Designing a nanobody against a bacterial DUF5615 domain-containing protein

The site on this bacterial DUF5615 domain-containing protein poses a mixed chemical problem. Its strands offer backbone groups for hydrogen bonding, while charged, polar and hydrophobic side chains lie close together, and a binder has to accommodate them all.

Target sequence: MTERYLANENFPGEMVRQLRNQGNDVLYAAESLVGSSDQAILDTALSQDRVVLTFDRDFGELVFRHRTPPASGIVLFRPGALSPNALLSFLQDFFASNPTVRNFFTVASPGQFRQVSLSDRRDAPL

Starting nanobody sequence: QVQLAETGGGLVQPGGARTLSCAASESNSDIPTMGWYRQAPGKPRELVAEINKDGEIEYGDSLKGRFTISRDNAANTVNLQMNNLAPEDTALYYCNATTKSQNYKDYYWGQGTQVTVSS

The two are predicted to dock like this:
């Protein structure tokens, strides 16, 4: 399955390359949106119908502050303390599990992930 | 939190059978859905079978009725009986558990158990 992503600035470039090789449309903030605020990243993702890939926990606050979904989906990666090779493996495993991420706020950790529908938001961020 | 332990993988001859077992550690968790997925090298992970607490089952499209899933709710254990195995069934088989709360769903994965079908 292919998807449209916006990878935030600190997302690993090697993973962007792999996602693109798999046929995904990835806009990479480190290439074209350097220095953009978190809100600008969300605005761009919404206007271009993209799922945000990020490690920044502040995106949870920004997403659930708004009454309407501020993007077409968000994946927040929480890998913990991992080496660079283990980090890449964690990301590869997440995408290999082929989750439906559109219209969800997804929090991913090694071996698990949690999803909240962006359309059915009723409580504080996860 | 749920931890999953898969057993039963290994080498099997074509036409053979094998049972995979997965136990969810812990405990006080109500686990609505458990199941099996598989991933062959270079391919995306695909559903093999899943079963809920009421015994309702969904099988993946590619199995042709050769696999049977069952569940022991008291033990939080799910089993996958695989019959008439062929080389195309060679894959890393992952146990999965899905839990629900009021506002979110959690998905848990085991580390996988390898099944290799070779002559």
């Amino acid at each position: 399955m292919t998807e449209r992503y916006l990878a935030n600035e600190n997302f690993p470039g090697e993973m962007v390359r792999q996602l693109r090789n798999q046929g995904n449309d990835v806009l990479y903030a480190a290439e074209s949106l350097v220095g953009s605020s978190d809100q600008a990243i969300l605005d761009t993702a919404l206007s271009q119908d993209r799922v945000v890939l990020t490690f920044d926990r502040d995106f949870g606050e920004l997403v659930f502050r708004h009454r309407t979904p501020p993007a077409s989906g968000i994946v927040l990666f929480r890998p913990g303390a991992l080496s660079p090779n283990a980090l890449l493996s964690f990301l590869q495993d997440f995408f290999a599990s082929n989750p439906t991420v559109r219209n969800f706020f997804t929090v991913a950790s090694p071996g698990q992930f949690r999803q909240v529908s962006l359309s059915d938001r009723r409580d504080a961020p996860l | 939190q749920v931890q999953l332990a898969e057993t039963g993988g290994g080498l099997v001859q074509p036409g053979g059978a094998r049972t995979l077992s997965c136990a969810a550690s812990e405990s006080n968790s109500d686990i609505p859905t458990m199941g099996w997925y598989r991933q062959a090298p270079g391919k995306p992970r695909e559903l093999v079978a899943e079963i809920n607490k009421d015994g309702e089952i969904e099988y993946g499209d590619s199995l042709k009725g050769r696999f049977t899933i069952s569940r022991d709710n008291a033990a939080n254990t799910v089993n996958l009986q695989m019959n008439n195995l062929a080389p195309e069934d060679t894959a890393l088989y992952y146990c999965n558990a899905t839990t629900k709360s009021q506002n979110y769903k959690d998905y848990y994965w085991g580390q996988g158990t390898q099944v290799t079908v070779s002559s």

Numbering runs sequentially along each chain, without an antibody scheme. All structures and outcomes here come from computation, and none has been checked by experiment.

At the start, the nanobody's third binding loop, CDR3, lies along target residues Q112 to Q115. From the nanobody framework, W109 hydrogen bonds to the backbone of target G111, and R45 forms a salt bridge with target D93. Each step alters the working design, meaning the best so far, and is compared with it.

Step 1. Problem: What happens when the nanobody's CDR3 takes D106G and Y107H? Solution: Computed binding goes down sharply, and both changes are dropped. In the working design, D106 forms a salt bridge with target R114, while Y107 rests against target F113 and Q115. Glycine removes the charge and loosens the backbone, and histidine offers a smaller ring. Either could contribute, but the variant cannot be placed reliably on the target.

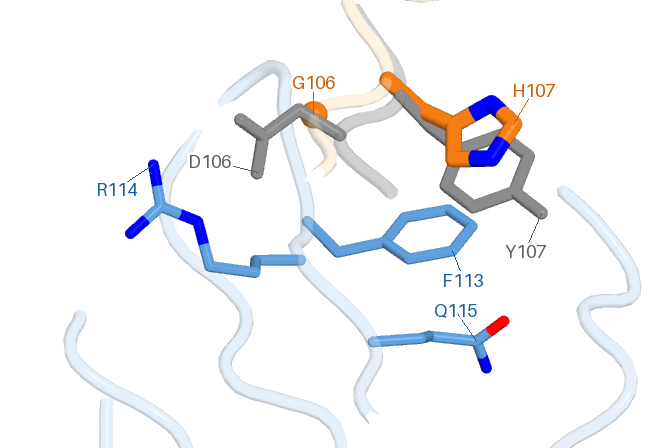
Y107H and D106G are overlaid on the earlier pose near target F113, R114 and Q115, with old side chains gray, new ones orange and target residues blue. These views use one predicted model apiece and draw its polar contacts as dashes; some don't hold up in repeat predictions, and the text doesn't count them.

Step 2. Problem: How does the nanobody fare with D106T, Y107T and Y108G? Solution: It is far less likely to bind, by the model. These changes remove the acid that pairs with target R114 and both neighbouring rings, including the one lying against target Q112. No dependable complex emerges, and the loss cannot be assigned to any one change.

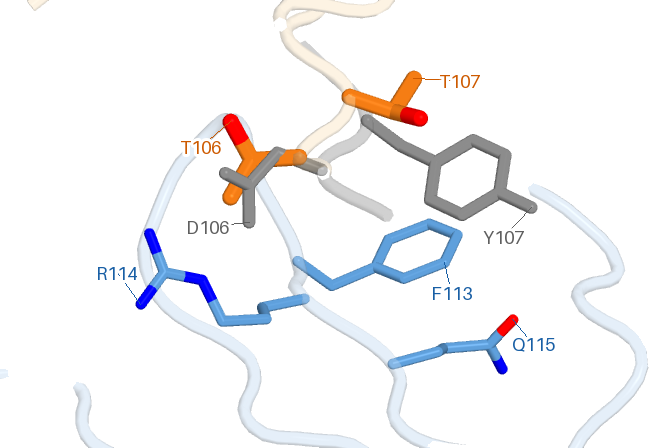
Y107T and D106T are overlaid on the earlier pose beside target F113, R114 and Q115.

Step 3. Problem: What if D106T is paired with Y107R? Solution: The pair is predicted to impair binding severely. The loop loses a negative charge and gains a positive one near target R114, so repulsion is plausible, as is the loss of ring packing. The modelled arrangement is too uncertain to confirm either.

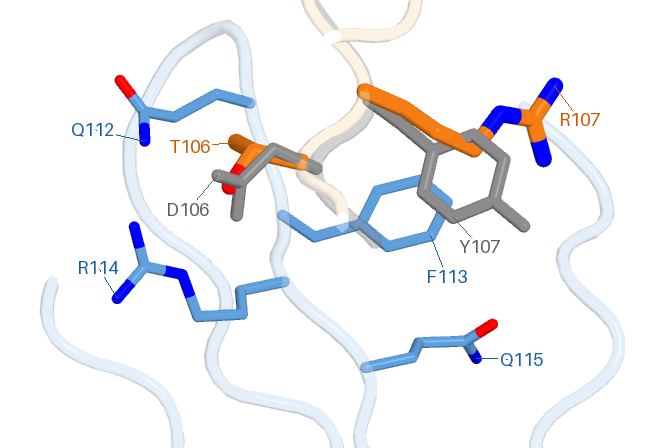
Y107R and D106T are superimposed on the earlier pose along target Q112 to Q115.

Step 4. Problem: What do N103G, K105Y and Y107R do together in CDR3? Solution: Computed binding falls a long way, with no trustworthy placement on the target. Beforehand, nanobody N103 only grazes the target, and K105 shares a backbone hydrogen bond with target Q115. D106 is intact here, so keeping that acid is not enough. Replacing Y107 is common to every step so far, though always alongside other changes.

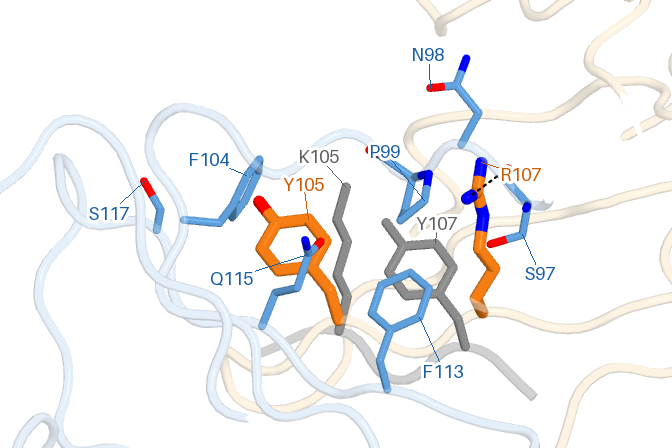
Y107R and K105Y appear with target residues including F104, F113, Q115 and S117.

Step 5. Problem: What does Y107H do alone? Solution: It is predicted to impair binding, so tyrosine stays. Histidine keeps the backbone hydrogen bond to target F113 and the packing against F113 and Q115, and even adds a hydrogen bond to Q115. Elsewhere, nanobody R45 loses contact with target S97. The larger, less polar tyrosine ring probably covers this patch better, outweighing an extra hydrogen bond.

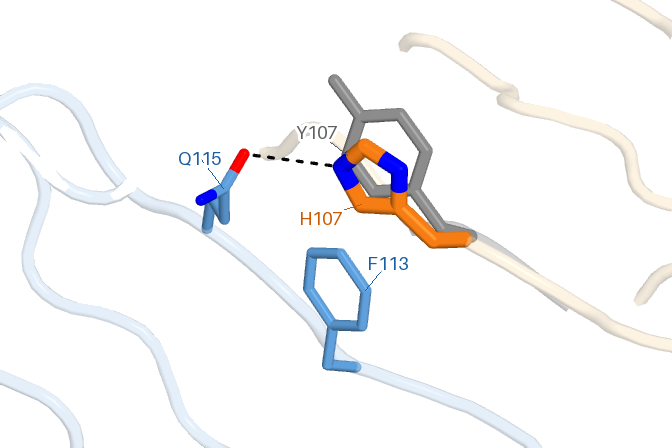
Y107H is shown with target F113 and Q115.

Step 6. Problem: How do K105N and Y108V affect the nanobody? Solution: By the model, binding becomes much less likely, and the starting sequence remains the working design. The original residues supply a backbone bond to target Q115 and packing against target Q112, whereas the variant's contacts cannot be read with confidence. Asparagine may suit an extended backbone poorly, or valine may lack the ring's reach.

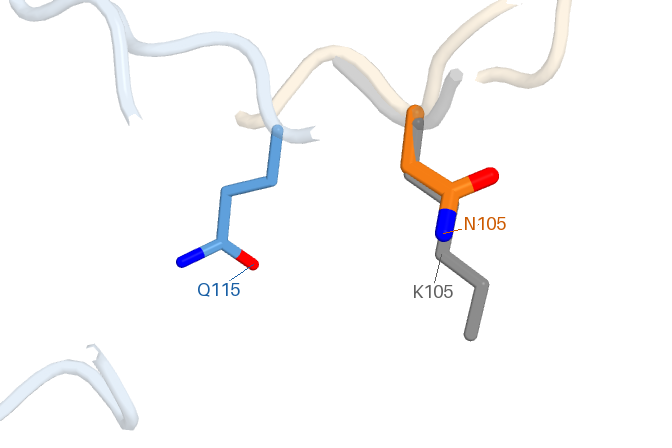
K105N is shown beside target Q115.

Step 7. Problem: What is the effect of K105T by itself? Solution: Computed binding goes up, and T105 joins the working design. Lysine and threonine make the same backbone hydrogen bond with target Q115, so the contacts do not explain the gain. One inference is that threonine, branched at its beta carbon, favors the extended shape needed to pair with a target strand.

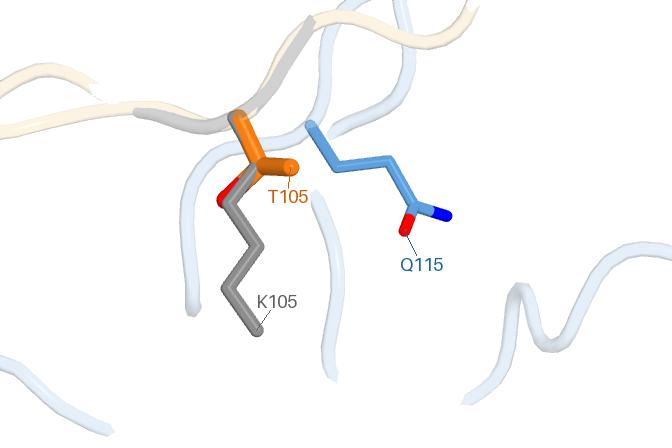
K105T is shown beside target Q115.

Step 8. Problem: What follows from D106N, which swaps an acid for an amide? Solution: The nanobody is less likely to bind, by the model, and the change is set aside. Aspartate packs against target R114 and pairs with its charge, while asparagine only brushes target F113 and R114. Nanobody Y104 gains contact with target V116, apparently too little to make up for the salt bridge.

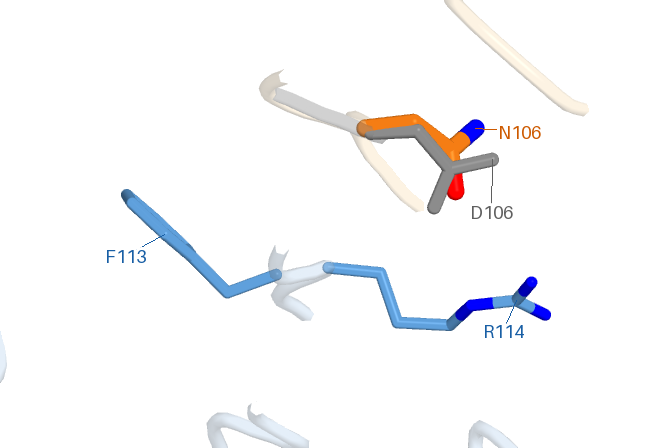
D106N is drawn with target F113 and R114.

Step 9. Problem: How does the combination of Y104W, T105K and Y107H fare? Solution: Computed binding goes down, so the working design stands. Where tyrosine leans on target R114, tryptophan spreads across a patch including target F64, F105, V107 and V116, and hydrogen bonds to the backbone of target P125. Nanobody positions 105 and 107 keep their backbone bonds, but H107 no longer packs against target Q115. Steps 5 and 7 disfavor that histidine and lysine, so they may mask a benefit from tryptophan.

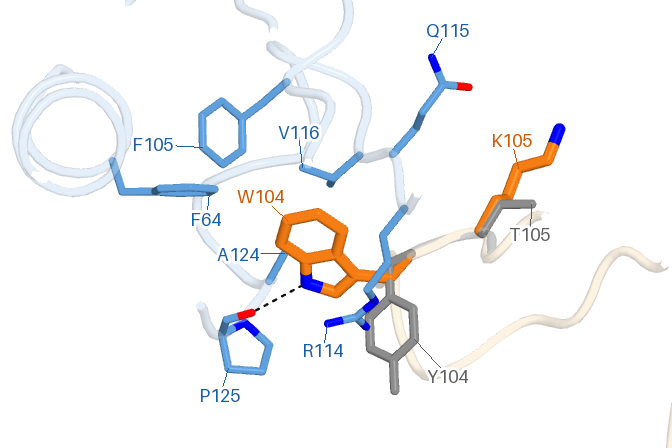
Y104W and T105K appear among target residues including F64, F105, R114, Q115, V116 and P125.

Step 10. Problem: Does Y104F, which removes a hydroxyl, make a difference? Solution: Computed binding stays about level, and tyrosine is retained. Both rings lie against target R114, which suggests that the hydroxyl contributes little.

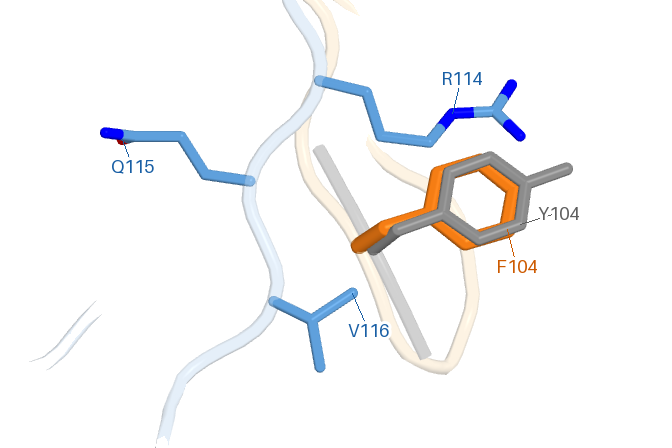
Y104F is shown with target R114, Q115 and V116.

Step 11. Problem: What happens when T105E puts an acid into the loop? Solution: The change is predicted to impair binding and is discarded. The backbone hydrogen bond to target Q115 persists, leaving no explanation in the contacts. Glutamate, like lysine, is long, charged and flexible, and may hold the strand shape less well than threonine.

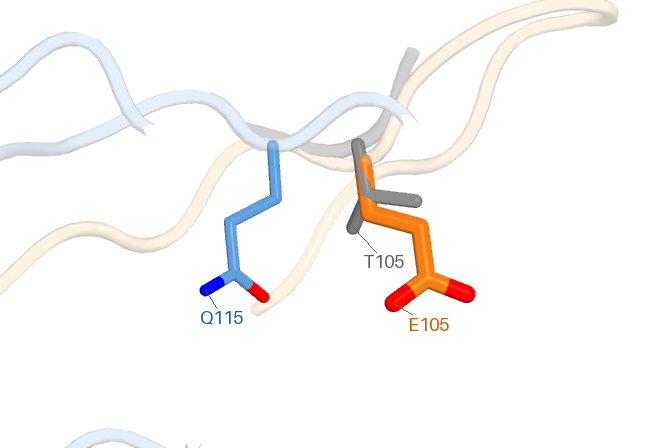
T105E is drawn next to target Q115.

Step 12. Problem: What comes of combining N103P, Y104W and D106N? Solution: The nanobody is more likely to bind, by the model, and all three changes carry forward. Proline settles against target V116, which asparagine only skims. Tryptophan keeps the contact with target R114 and extends over target F105, V107, Q115 and V116. N106 again gives up the salt bridge, a setback on its own in step 8. Added hydrophobic burial and perhaps a stiffer loop seem to outweigh that cost, although the shares of proline and tryptophan cannot be separated.

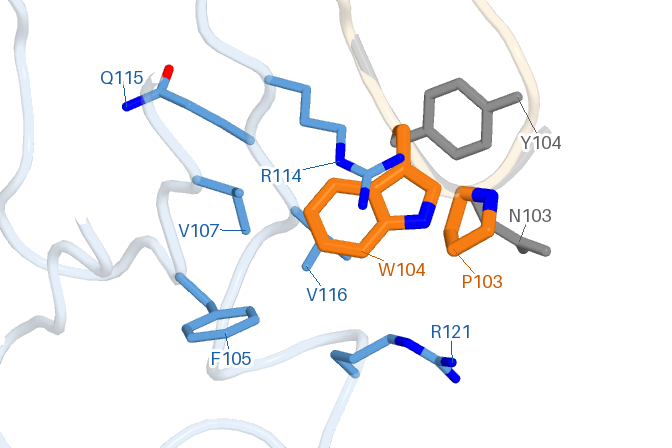
Y104W and N103P appear with target F105, V107, R114, Q115, V116 and R121.

Step 13. Problem: How does the working design respond to T105S, Y107K and Y108N? Solution: Computed binding drops steeply, and none of the changes is kept. They remove threonine's branch and the rings that cover target Q112, F113 and Q115. Backbone bonds remain chemically possible, yet no reliable complex is predicted, suggesting that the pairing needs side-chain support.

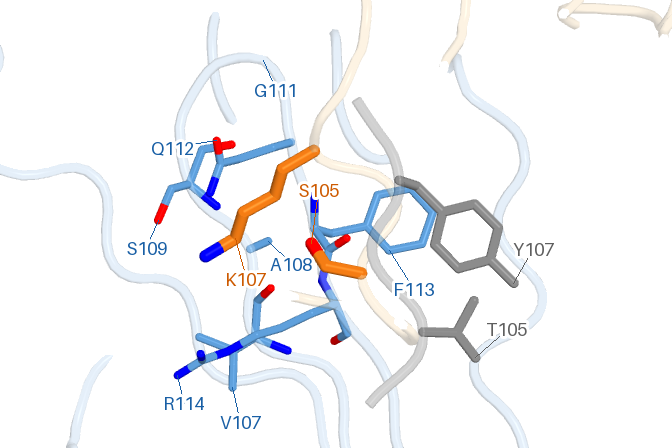
Y107K and T105S are overlaid on the earlier pose near target residues including Q112, F113 and R114.

Step 14. Problem: What do N28V in CDR1 and E58K in CDR2 do? Solution: Together they are predicted to improve binding, and both enter the working design. Neither position touches the target consistently, before or after, although nanobody W104 gains a hydrogen bond to the backbone of target P125. An indirect effect through loop shape or overall charge is possible, but the contacts do not establish a cause.

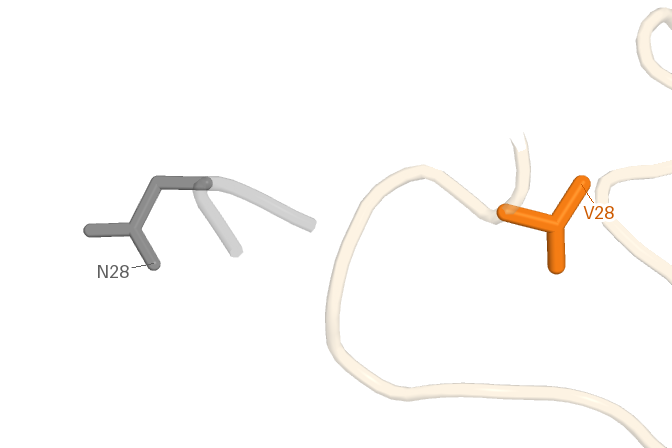
N28V is shown with the old binder laid onto the new pose, and no target residue is near enough to draw.

Step 15. Problem: What does Y107F do in CDR3? Solution: Predicted binding is essentially unchanged, so Y107 stays. Phenylalanine preserves the backbone bond to target F113 and the packing against F113 and Q115, implying that the ring matters more than its hydroxyl. Nanobody P103 and W104 lose contact with target A124, and W104 loses its bond to target P125, so those contacts appear dispensable.

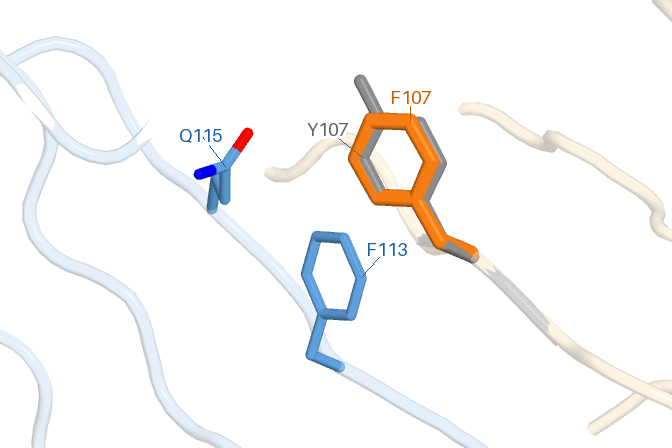
Y107F is shown with target F113 and Q115.

The best design overall comes from step 14 and carries N28V, E58K, N103P, Y104W, K105T and D106N. Its computed binding is far above that of the start, and its interface is predicted with confidence.

Final nanobody sequence: QVQLAETGGGLVQPGGARTLSCAASESVSDIPTMGWYRQAPGKPRELVAEINKDGEIKYGDSLKGRFTISRDNAANTVNLQMNNLAPEDTALYYCNATTKSQPWTNYYWGQGTQVTVSS

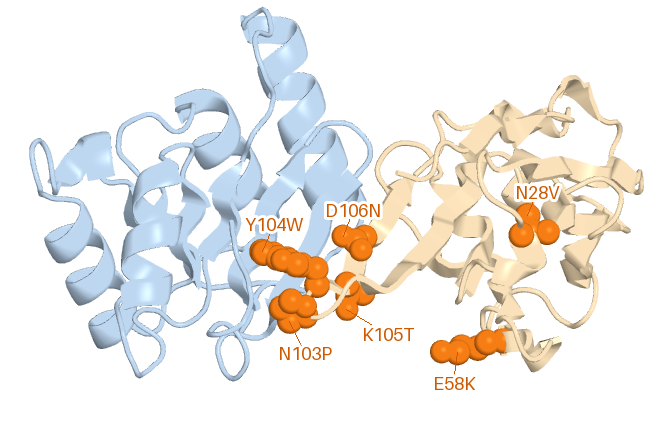
The final complex shows the target in pale blue and the nanobody in pale orange, with side chains that differ from the start as orange spheres.

For this target, the predictions favor a binder that pairs with a strand, using the backbones of nanobody T105, Y107 and W109 to bond with target Q115, F113 and G111. Threonine is the best residue tried at nanobody position 105, and position 107 suits tyrosine or phenylalanine. Nanobody P103 and W104 are favored together against the hydrophobic patch of target F105, V107 and V116. Nanobody Y108 against target Q112 and R45 against target D93 complete the interface, though neither is tested alone. The pair N28V and E58K helps for reasons that remain unclear.

On the binder, the predictions argue against lysine or glutamate at 105, histidine at 107, and combined changes that strip the rings from 107 or 108. They also disfavor giving up the salt bridge from D106 to target R114 unless other changes compensate.